# Side-chain replacements in a minibinder for chorismate–pyruvate lyase

The target is chorismate–pyruvate lyase from *Cardiobacterium*.

Target sequence: MTPAESHRILQHPDWHDACILPPSAVRDWLLHEGSLTRKLQQHCTRLDVTIAHEGWTSDDHWLREVWLNGDGIPWIYAQTRIPRATLSHAAAPLQNSGNRPIGLWLYAQQPTRLNLRWRYDSTSDSYARQTVLALDGYPLDIREHFLPGFPYPAD

Starting binder sequence: SKKMTEEEKKEELDDNKQVVGFYIQYVKQGAENFKRIVENGSDGVEQALKNLLKYIKDLIIQIIKIILVLKQ

Computed backbone of the complex, before any changes:
Amino acid sequence: MTPAESHRILQHPDWHDACILPPSAVRDWLLHEGSLTRKLQQHCTRLDVTIAHEGWTSDDHWLREVWLNGDGIPWIYAQTRIPRATLSHAAAPLQNSGNRPIGLWLYAQQPTRLNLRWRYDSTSDSYARQTVLALDGYPLDIREHFLPGFPYPAD
Amino acid sequence: SKKMTEEEKKEELDDNKQVVGFYIQYVKQGAENFKRIVENGSDGVEQALKNLLKYIKDLIIQIIKIILVLKQ
Repeated sequence: MTPAESHRILQHPDWHDACILPPSAVRDWLLHEGSLTRKLQQHCTRLDVTIAHEGWTSDDHWLREVWLNGDGIPWIYAQTRIPRATLSHAAAPLQNSGNRPIGLWLYAQQPTRLNLRWRYDSTSDSYARQTVLALDGYPLDIREHFLPGFPYPAD
Repeated sequence: SKKMTEEEKKEELDDNKQVVGFYIQYVKQGAENFKRIVENGSDGVEQALKNLLKYIKDLIIQIIKIILVLKQ
């Protein structure tokens, strides 16, 4: 799966609110309320991060795009968009994360979850989720494309 | 300090404007989601309304922060 395909899936305008339940087979993952990074770590021997892109956008957000790989297999393409205001007031450490997974630091700050949304993309037969978090009222947006190799549990 | 320089005040207002813009977008998205659920007769109307009201509350809080900066 290329970054361009993940961008298409993550930038789609139509998302279901979490009050609309996804299929039971994917529900536990898509609606997970804690650190997705920690949950991923419980399902592999080694979780590692490959940086696809990191930098400022034209609309003044810090954009970080990474693959989260479980035992060498790309599982998640994660896009984190952090407004400049959020970085300067609450999340400056995220700008210098390198290849470390940011979810552990982020959830250790005890953020408020403002929403959780999800979608299914029929072309790729894949799911994505969108989480908006706030650190002392300063928001950020995390979008995660669950790649085709993602190890959903068998029913 | 309670007293801000003009440069610091401008930076804080610019930051607050960005945050307000973010919450405005989420209020719009919440309103569209609520409308879609009602129009389609889908389950989740009560939760969709609660989410929309939460976004509006959070937007109001951010606007109050702007007013407080302007009074400094």

Nothing here has been measured in an assay: all structures and effects on binding are a model's predictions.

## Around the target's Gly137

What happens with Gln62→Phe, in the binder's second helix?

The calculation favors it, and this variant becomes the running best. The starting design cannot be placed reliably on the target, whereas Phe62 rests against the target's Gly137 and Tyr138. An aromatic ring probably covers this loop better than a flexible, polar amide does.

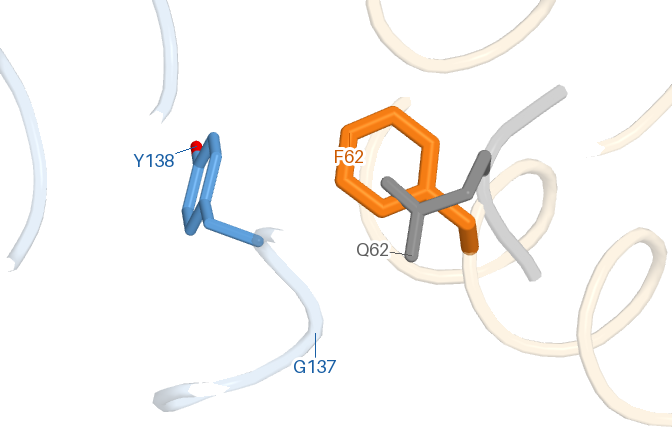
Gln62→Phe beside the target's Gly137 and Tyr138, with the old side chain gray, the new one orange and target residues blue. In every panel, a dashed line is a polar contact in that particular model; the text follows the consensus of the predictions, so the two can differ.

How does Tyr23→His, in the first helix, compare?

It is strongly disfavored, so Tyr23 stays. Tyrosine lies against the target's Leu114 and Pro139 and hydrogen-bonds to the backbone of Gly137, while the histidine variant has no dependable pose. The shorter, more polar side chain may be unable to supply both the packing and the bond.

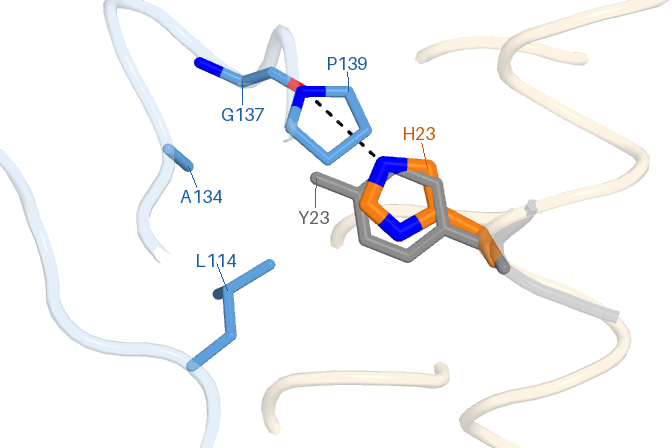
Tyr23→His near the target's Leu114, Ala134, Gly137 and Pro139.

## The polar side chains of the first helix

What does Gln18→Lys do?

This replacement is computed to be highly unfavorable and is dropped. Gln18 sits against the target's Pro83 and hydrogen-bonds to the backbone of Asp60, Arg84 and Ala85. With lysine, the binder's placement becomes uncertain. An amide can both donate and accept hydrogen bonds, which probably suits this site better than lysine's donor-only tip.

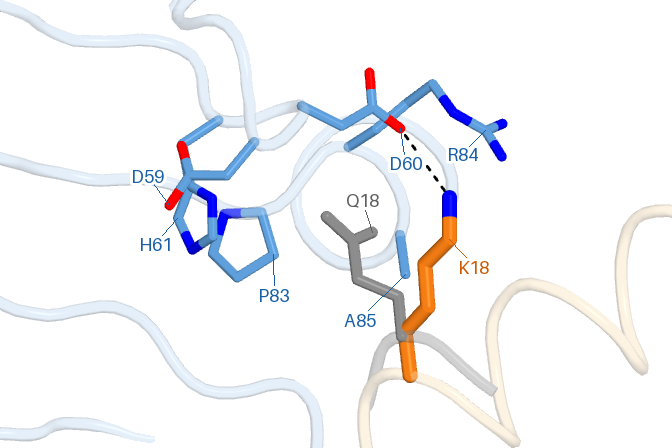
Gln18→Lys among the target's Asp60, Pro83, Arg84 and Ala85.

And Gln29→Ser, farther along the helix?

The calculation disfavors this step, and the running best keeps Gln29. Glutamine forms a hydrogen bond with the target's Arg117, which serine may be too short to reach. The variant's pose is too uncertain to confirm that explanation.

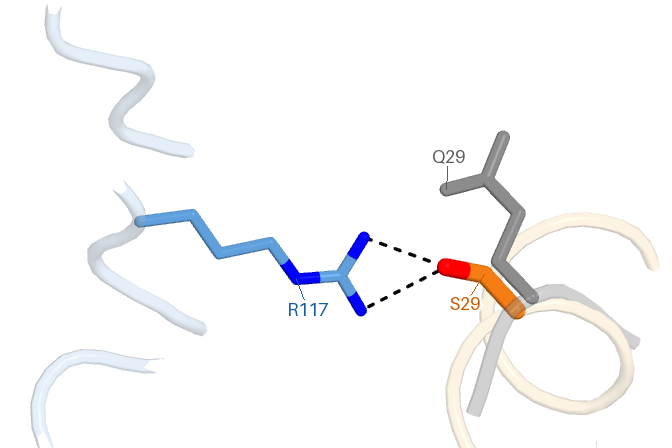
Gln29→Ser with the target's Arg117.

What follows from Glu12→Ser, near the start of the helix?

The computed effect is unfavorable, so Glu12 remains. It hydrogen-bonds to the target's His89, and with serine the model settles on no clear arrangement. Losing glutamate's reach, its negative charge or both could be responsible.

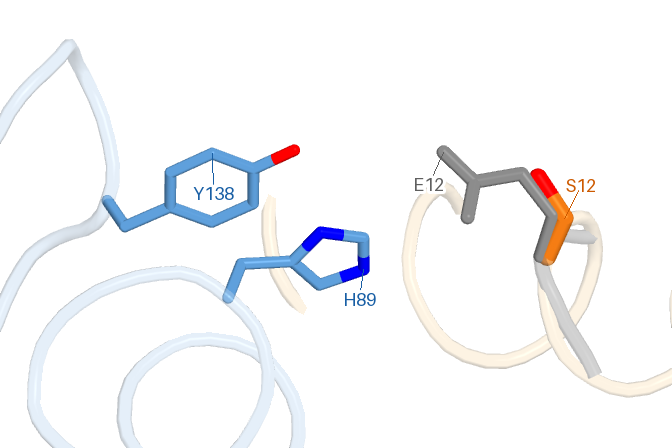
Glu12→Ser near the target's His89 and Tyr138.

How does the charge reversal Asp15→Arg fare?

It is heavily disfavored by the calculation and is not kept. Asp15 touches the target's Ala85 and hydrogen-bonds to His89, whereas the arginine variant lacks a reliable pose. A long, positive side chain may be crowded here, or repelled by the target's nearby Arg84.

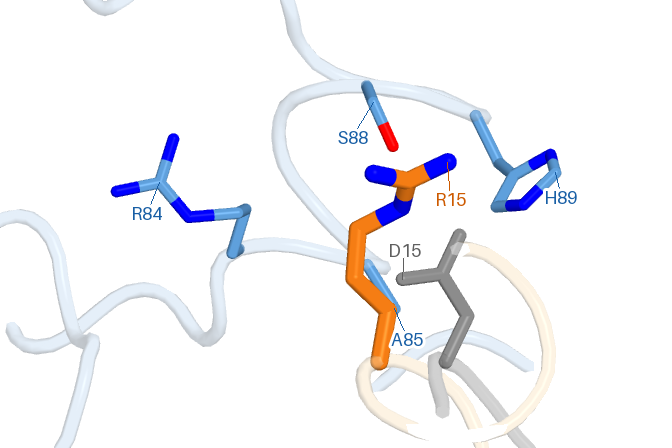
Asp15→Arg beside the target's Arg84, Ala85, Ser88 and His89.

What about Gln18→Asp?

Aspartate is computed to be very unfavorable, leaving the running best unchanged. No trustworthy pose replaces the one in which Gln18 bonds to the target backbone at Asp60, Arg84 and Ala85. Aspartate is shorter and normally only accepts hydrogen bonds. With both charges disfavored, the neutral amide seems to be what counts.

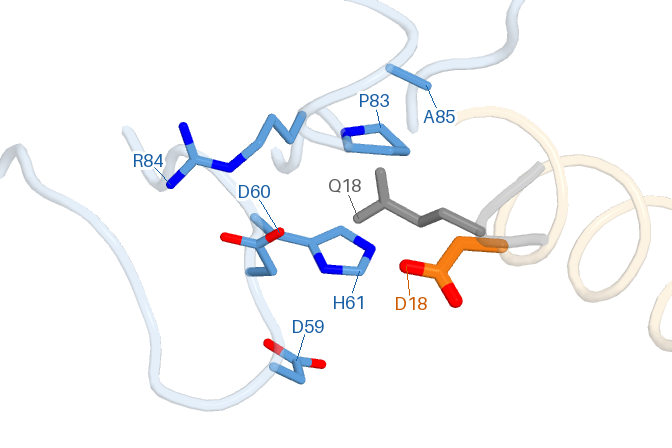
Gln18→Asp among the target's Asp60, His61, Arg84 and Ala85.

## Beside the target's Asp17

What is the effect of Asn51→Gln, in the second helix?

The calculation is essentially indifferent, and Asn51 stays. Its hydrogen bond to the target's Asp17 gives way to glancing contacts with Asp17, Leu114 and Asn115, and the binder's Tyr55 also loses its bond to Asp17. Meanwhile, the binder's Tyr26 leaves the target's Asn115 and bonds to Gln130 and Asp141. These gains and losses may cancel.

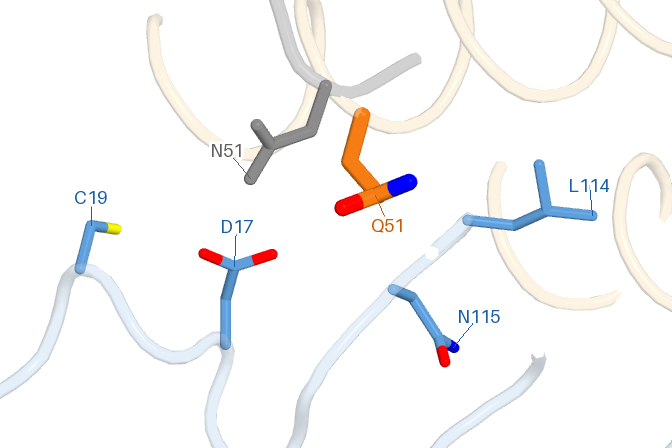
Asn51→Gln near the target's Asp17, Cys19, Leu114 and Asn115.

## Around the target's Pro83

Where does Gln18→His leave the design?

The replacement is strongly disfavored, and glutamine is retained. Where Gln18 rests on the target's Pro83 and bonds to the nearby backbone, histidine leaves the complex poorly defined. Histidine can also donate and accept hydrogen bonds, so the site appears to need glutamine's particular length and shape as well.

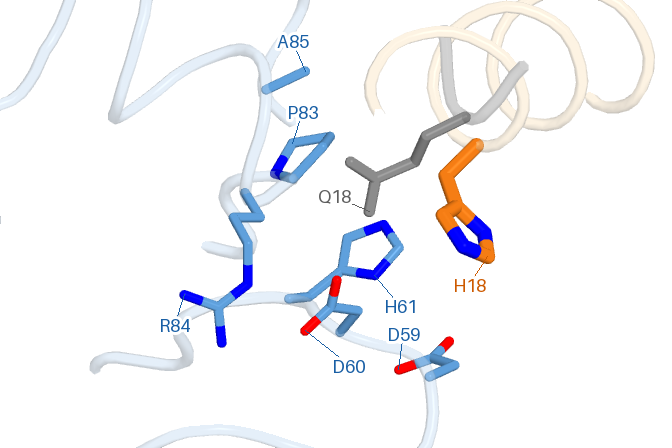
Gln18→His beside the target's Asp60, Pro83, Arg84 and Ala85.

What comes of Phe22→Leu, one helical turn away?

The calculation strongly favors leucine, which joins Phe62 in the running best. Phe22 contacts the target's Val132 and Pro139, while Leu22 sits against Pro83 and Pro139. The binder's Tyr26 also gains contact with Pro139 and gives up the target's Asn115, and the binder's Gln29 loses its bond to Arg117 on the target. The smaller nonpolar side chain may let the helix seat itself better, outweighing the lost hydrogen bonds.

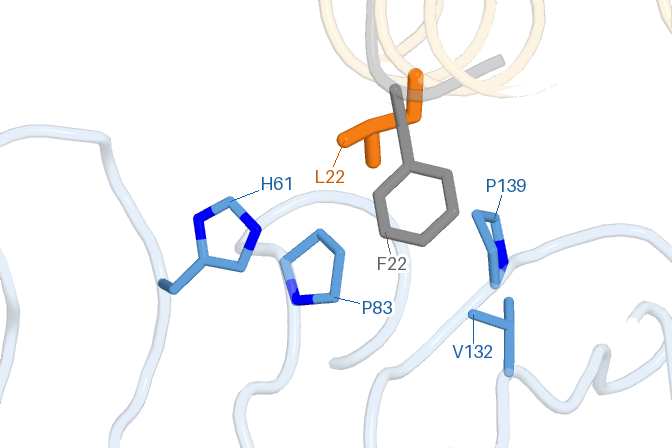
Phe22→Leu among the target's His61, Pro83, Val132 and Pro139.

## Toward the ends of the binder chain

How does Lys65→Tyr, late in the second helix, turn out?

It is computed to be unfavorable, so Lys65 is kept. Lysine hydrogen-bonds to the backbone of the target's Asp136, whereas tyrosine only grazes Tyr138. The ring apparently offers too little packing to make up for the lost polar contact.

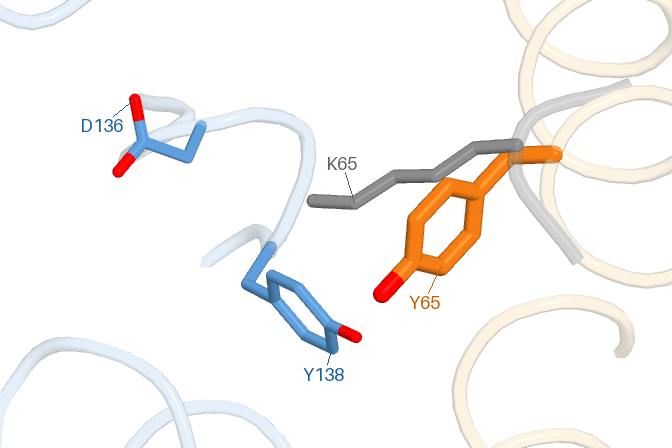
Lys65→Tyr with the target's Asp136 and Tyr138.

What does Ser1→Asn do in the binder's opening loop?

The computed effect is about neutral, and Ser1 remains. Neither side chain keeps up any contact with the target, which probably explains the result.

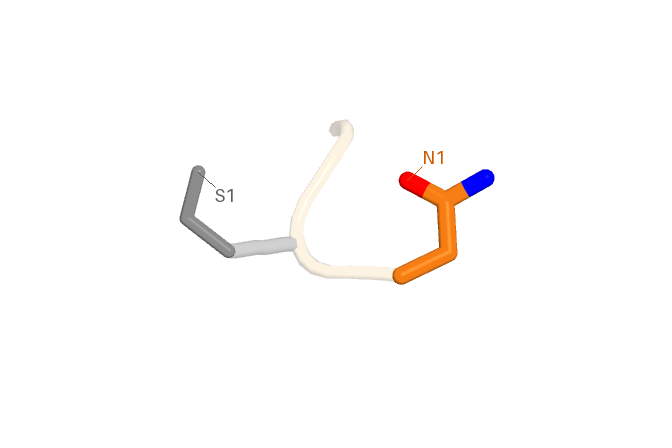
Ser1→Asn, with the old binder laid onto the new pose and no target residue close enough to draw.

## The surface from the target's Leu114 to Asp17

What happens with Tyr55→Ser, in the second helix?

This step is favored by the calculation, and Ser55 enters the running best. Tyr55 leans on the target's Asn115, while serine has no lasting contact of its own. The binder's neighboring Lys54, however, gains a hydrogen bond to the backbone of the target's Arg113. Removing the bulky ring may let this part of the helix fit the target strand more comfortably.

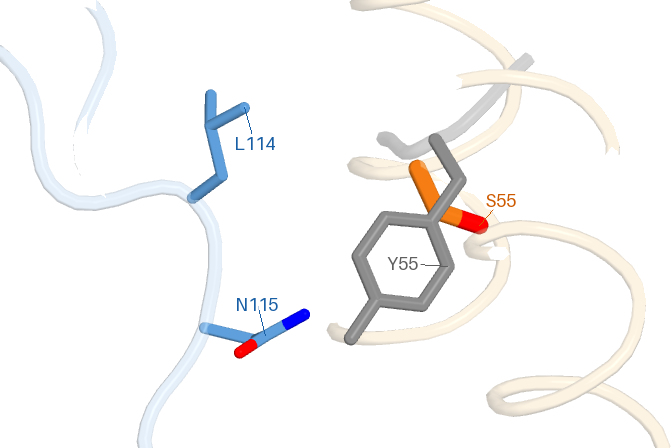
Tyr55→Ser near the target's Leu114 and Asn115.

And Asn33→Tyr, in the first helix?

The calculation shows no real preference, so Asn33 stays. Asparagine touches the target's Asp17, and tyrosine extends that contact to His16, while the binder's Gln29 regains its bond to the target's Arg117. The contacts alone do not explain why these additions bring no predicted benefit.

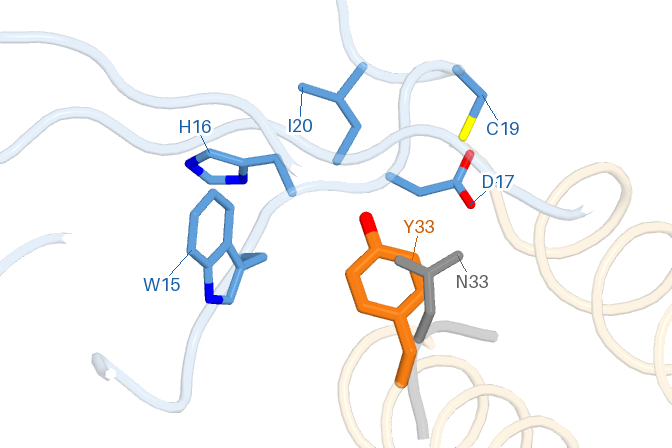
Asn33→Tyr beside the target's Trp15, His16, Asp17 and Cys19.

## The target's Ser88–His89 helix and Leu114 strand

What do Glu11→Lys in the first helix and Asp58→Leu in the second do together?

The pair is computed to be favorable, and both pass into the running best. Glu11 only brushes the target's Arg84, whereas Lys11 hydrogen-bonds to Ser88. Both Asp58 and Leu58 lie against the target's Leu114, but leucine is plausibly the better partner for a nonpolar side chain.

Elsewhere, the binder's Asn33 gains a hydrogen bond to the target's Asp17, and the binder's Ile37 and Lys54 meet the target's Cys19 and Leu114, respectively. The binder's Glu12 loses its bond to the target's His89, while the binder's Tyr26 and Gln47 part from Leu114 and Cys19. Since the replacements arrive together, neither can be credited alone.

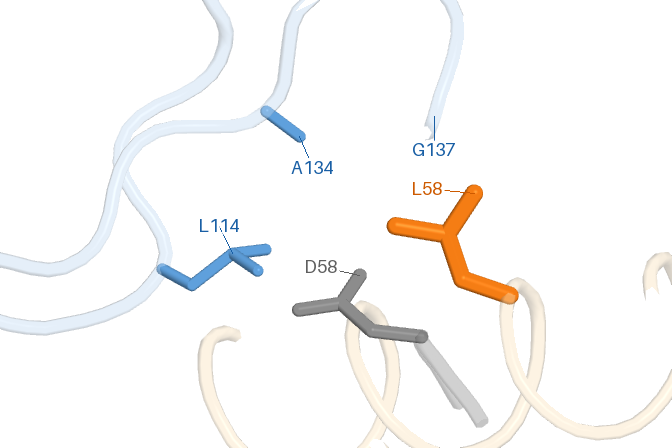
Asp58→Leu with the target's Leu114, Ala134 and Gly137.

How does Glu12→Tyr fare in this setting?

The calculation strongly disfavors it, and Glu12 stays. Glutamate now only skims the target's His89. Tyrosine rests against that residue, and the binder's Asn16 and Tyr26 gain contacts with the target's Tyr138 and Leu114, respectively. However, the binder's Lys11 loses its bond to the target's Ser88, and the binder's Asp15 loses its packing against Ala85 and His89. The ring may make its own contact at its neighbors' expense.

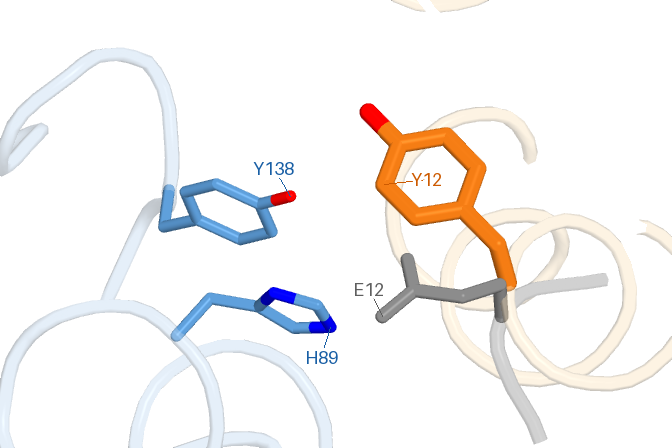
Glu12→Tyr near the target's His89 and Tyr138.

## Along the target's Thr112–Arg117 stretch

What is the effect of Asn33→His?

It is computed to be roughly neutral and is not carried forward. Asn33 touches and hydrogen-bonds to the target's Asp17, and histidine does the same with Arg117 instead. Trading one polar partner for another may leave the balance unchanged, at a position that also tolerates tyrosine.

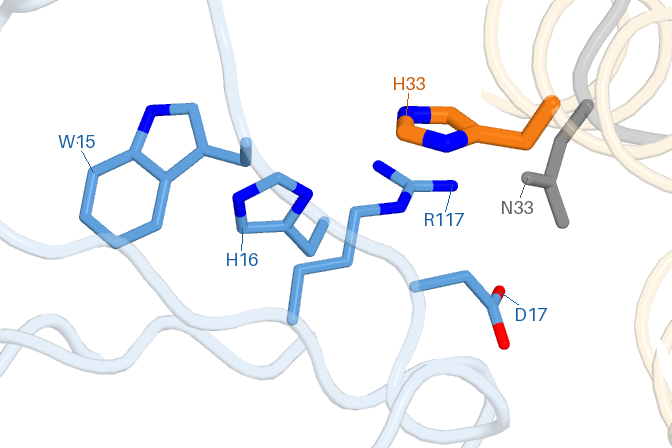
Asn33→His among the target's Trp15, His16, Asp17 and Arg117.

What follows from Lys54→Leu?

The calculation neither favors nor disfavors it appreciably, so Lys54 remains. Lysine lies along the target's Thr112 and Leu114 and bonds to the backbone of Arg113. Leucine keeps only the Leu114 contact, and the binder's Lys65 loses a hydrogen bond to the target's Tyr138. Nonpolar contact with Leu114 may be the main contribution of this position.

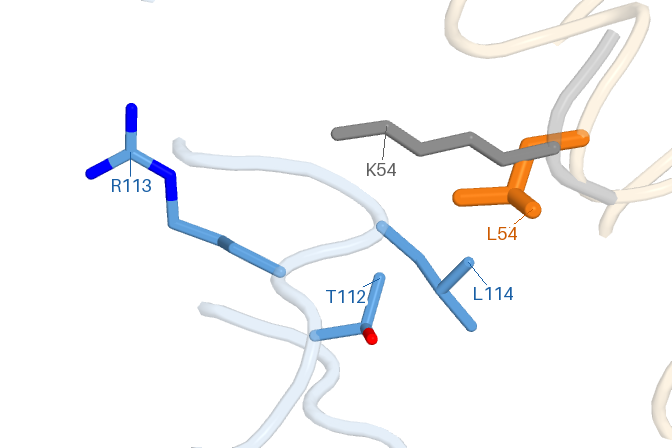
Lys54→Leu beside the target's Thr112, Arg113 and Leu114.

## Facing the target's His89

How does Glu12→His compare with the running best?

Histidine is computed to be highly unfavorable and is set aside. Glutamate's light touch on the target's His89 disappears with no stable contact in its place. The binder's Lys11 and Lys65 lose their bonds to the target's Ser88 and Tyr138, and the binder's Lys54 comes away from Leu114. Serine, tyrosine and histidine differ in size but all remove a negative charge, which suggests that this charge matters more than Glu12's direct contact implies.

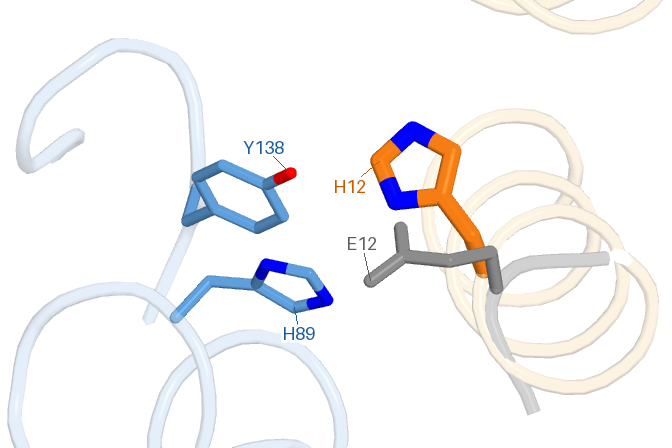
Glu12→His with the target's His89 and Tyr138.

## The interface as a whole

The best design overall carries Glu11→Lys, Phe22→Leu, Tyr55→Ser, Asp58→Leu and Gln62→Phe. The calculation favors it strongly over the start and predicts its interface with confidence.

Final binder sequence: SKKMTEEEKKKELDDNKQVVGLYIQYVKQGAENFKRIVENGSDGVEQALKNLLKSIKLLIIFIIKIILVLKQ

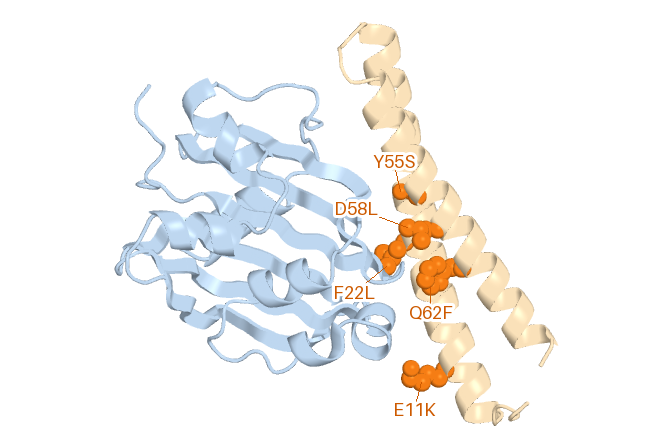
The whole final complex, with the target pale blue, the binder pale orange and side chains that differ from the start shown as orange spheres.

So what does this target want from a binder?

The predictions favor nonpolar cover for the target's Pro83, Leu114, Val132 and Gly137–Pro139. The binder supplies it with Val19, Leu22, Tyr23, Tyr26, Leu58 and Phe62. Single replacements support leucine over phenylalanine at 22, tyrosine over histidine at 23 and phenylalanine over glutamine at 62.

Beside that patch, they favor precise polar contacts. The binder's Gln18 offers a neutral amide to the target backbone, and its Asp15 forms a salt bridge with the target's Arg84 and a hydrogen bond with His89. Glutamate is preferred at binder position 12, glutamine over serine at 29, lysine over tyrosine at 65 and a small side chain at 55. Lys11 and Leu58 are supported only as a pair, while positions 1, 33, 51 and 54 tolerate the replacements tried.

The predictions weigh most heavily against replacing Gln18, exchanging Tyr23 for histidine, reversing the charge of Asp15 or putting a ring at position 12. They do not reward added contacts as such, and appear to favor side chains that fit while leaving the key interactions of their neighbors intact.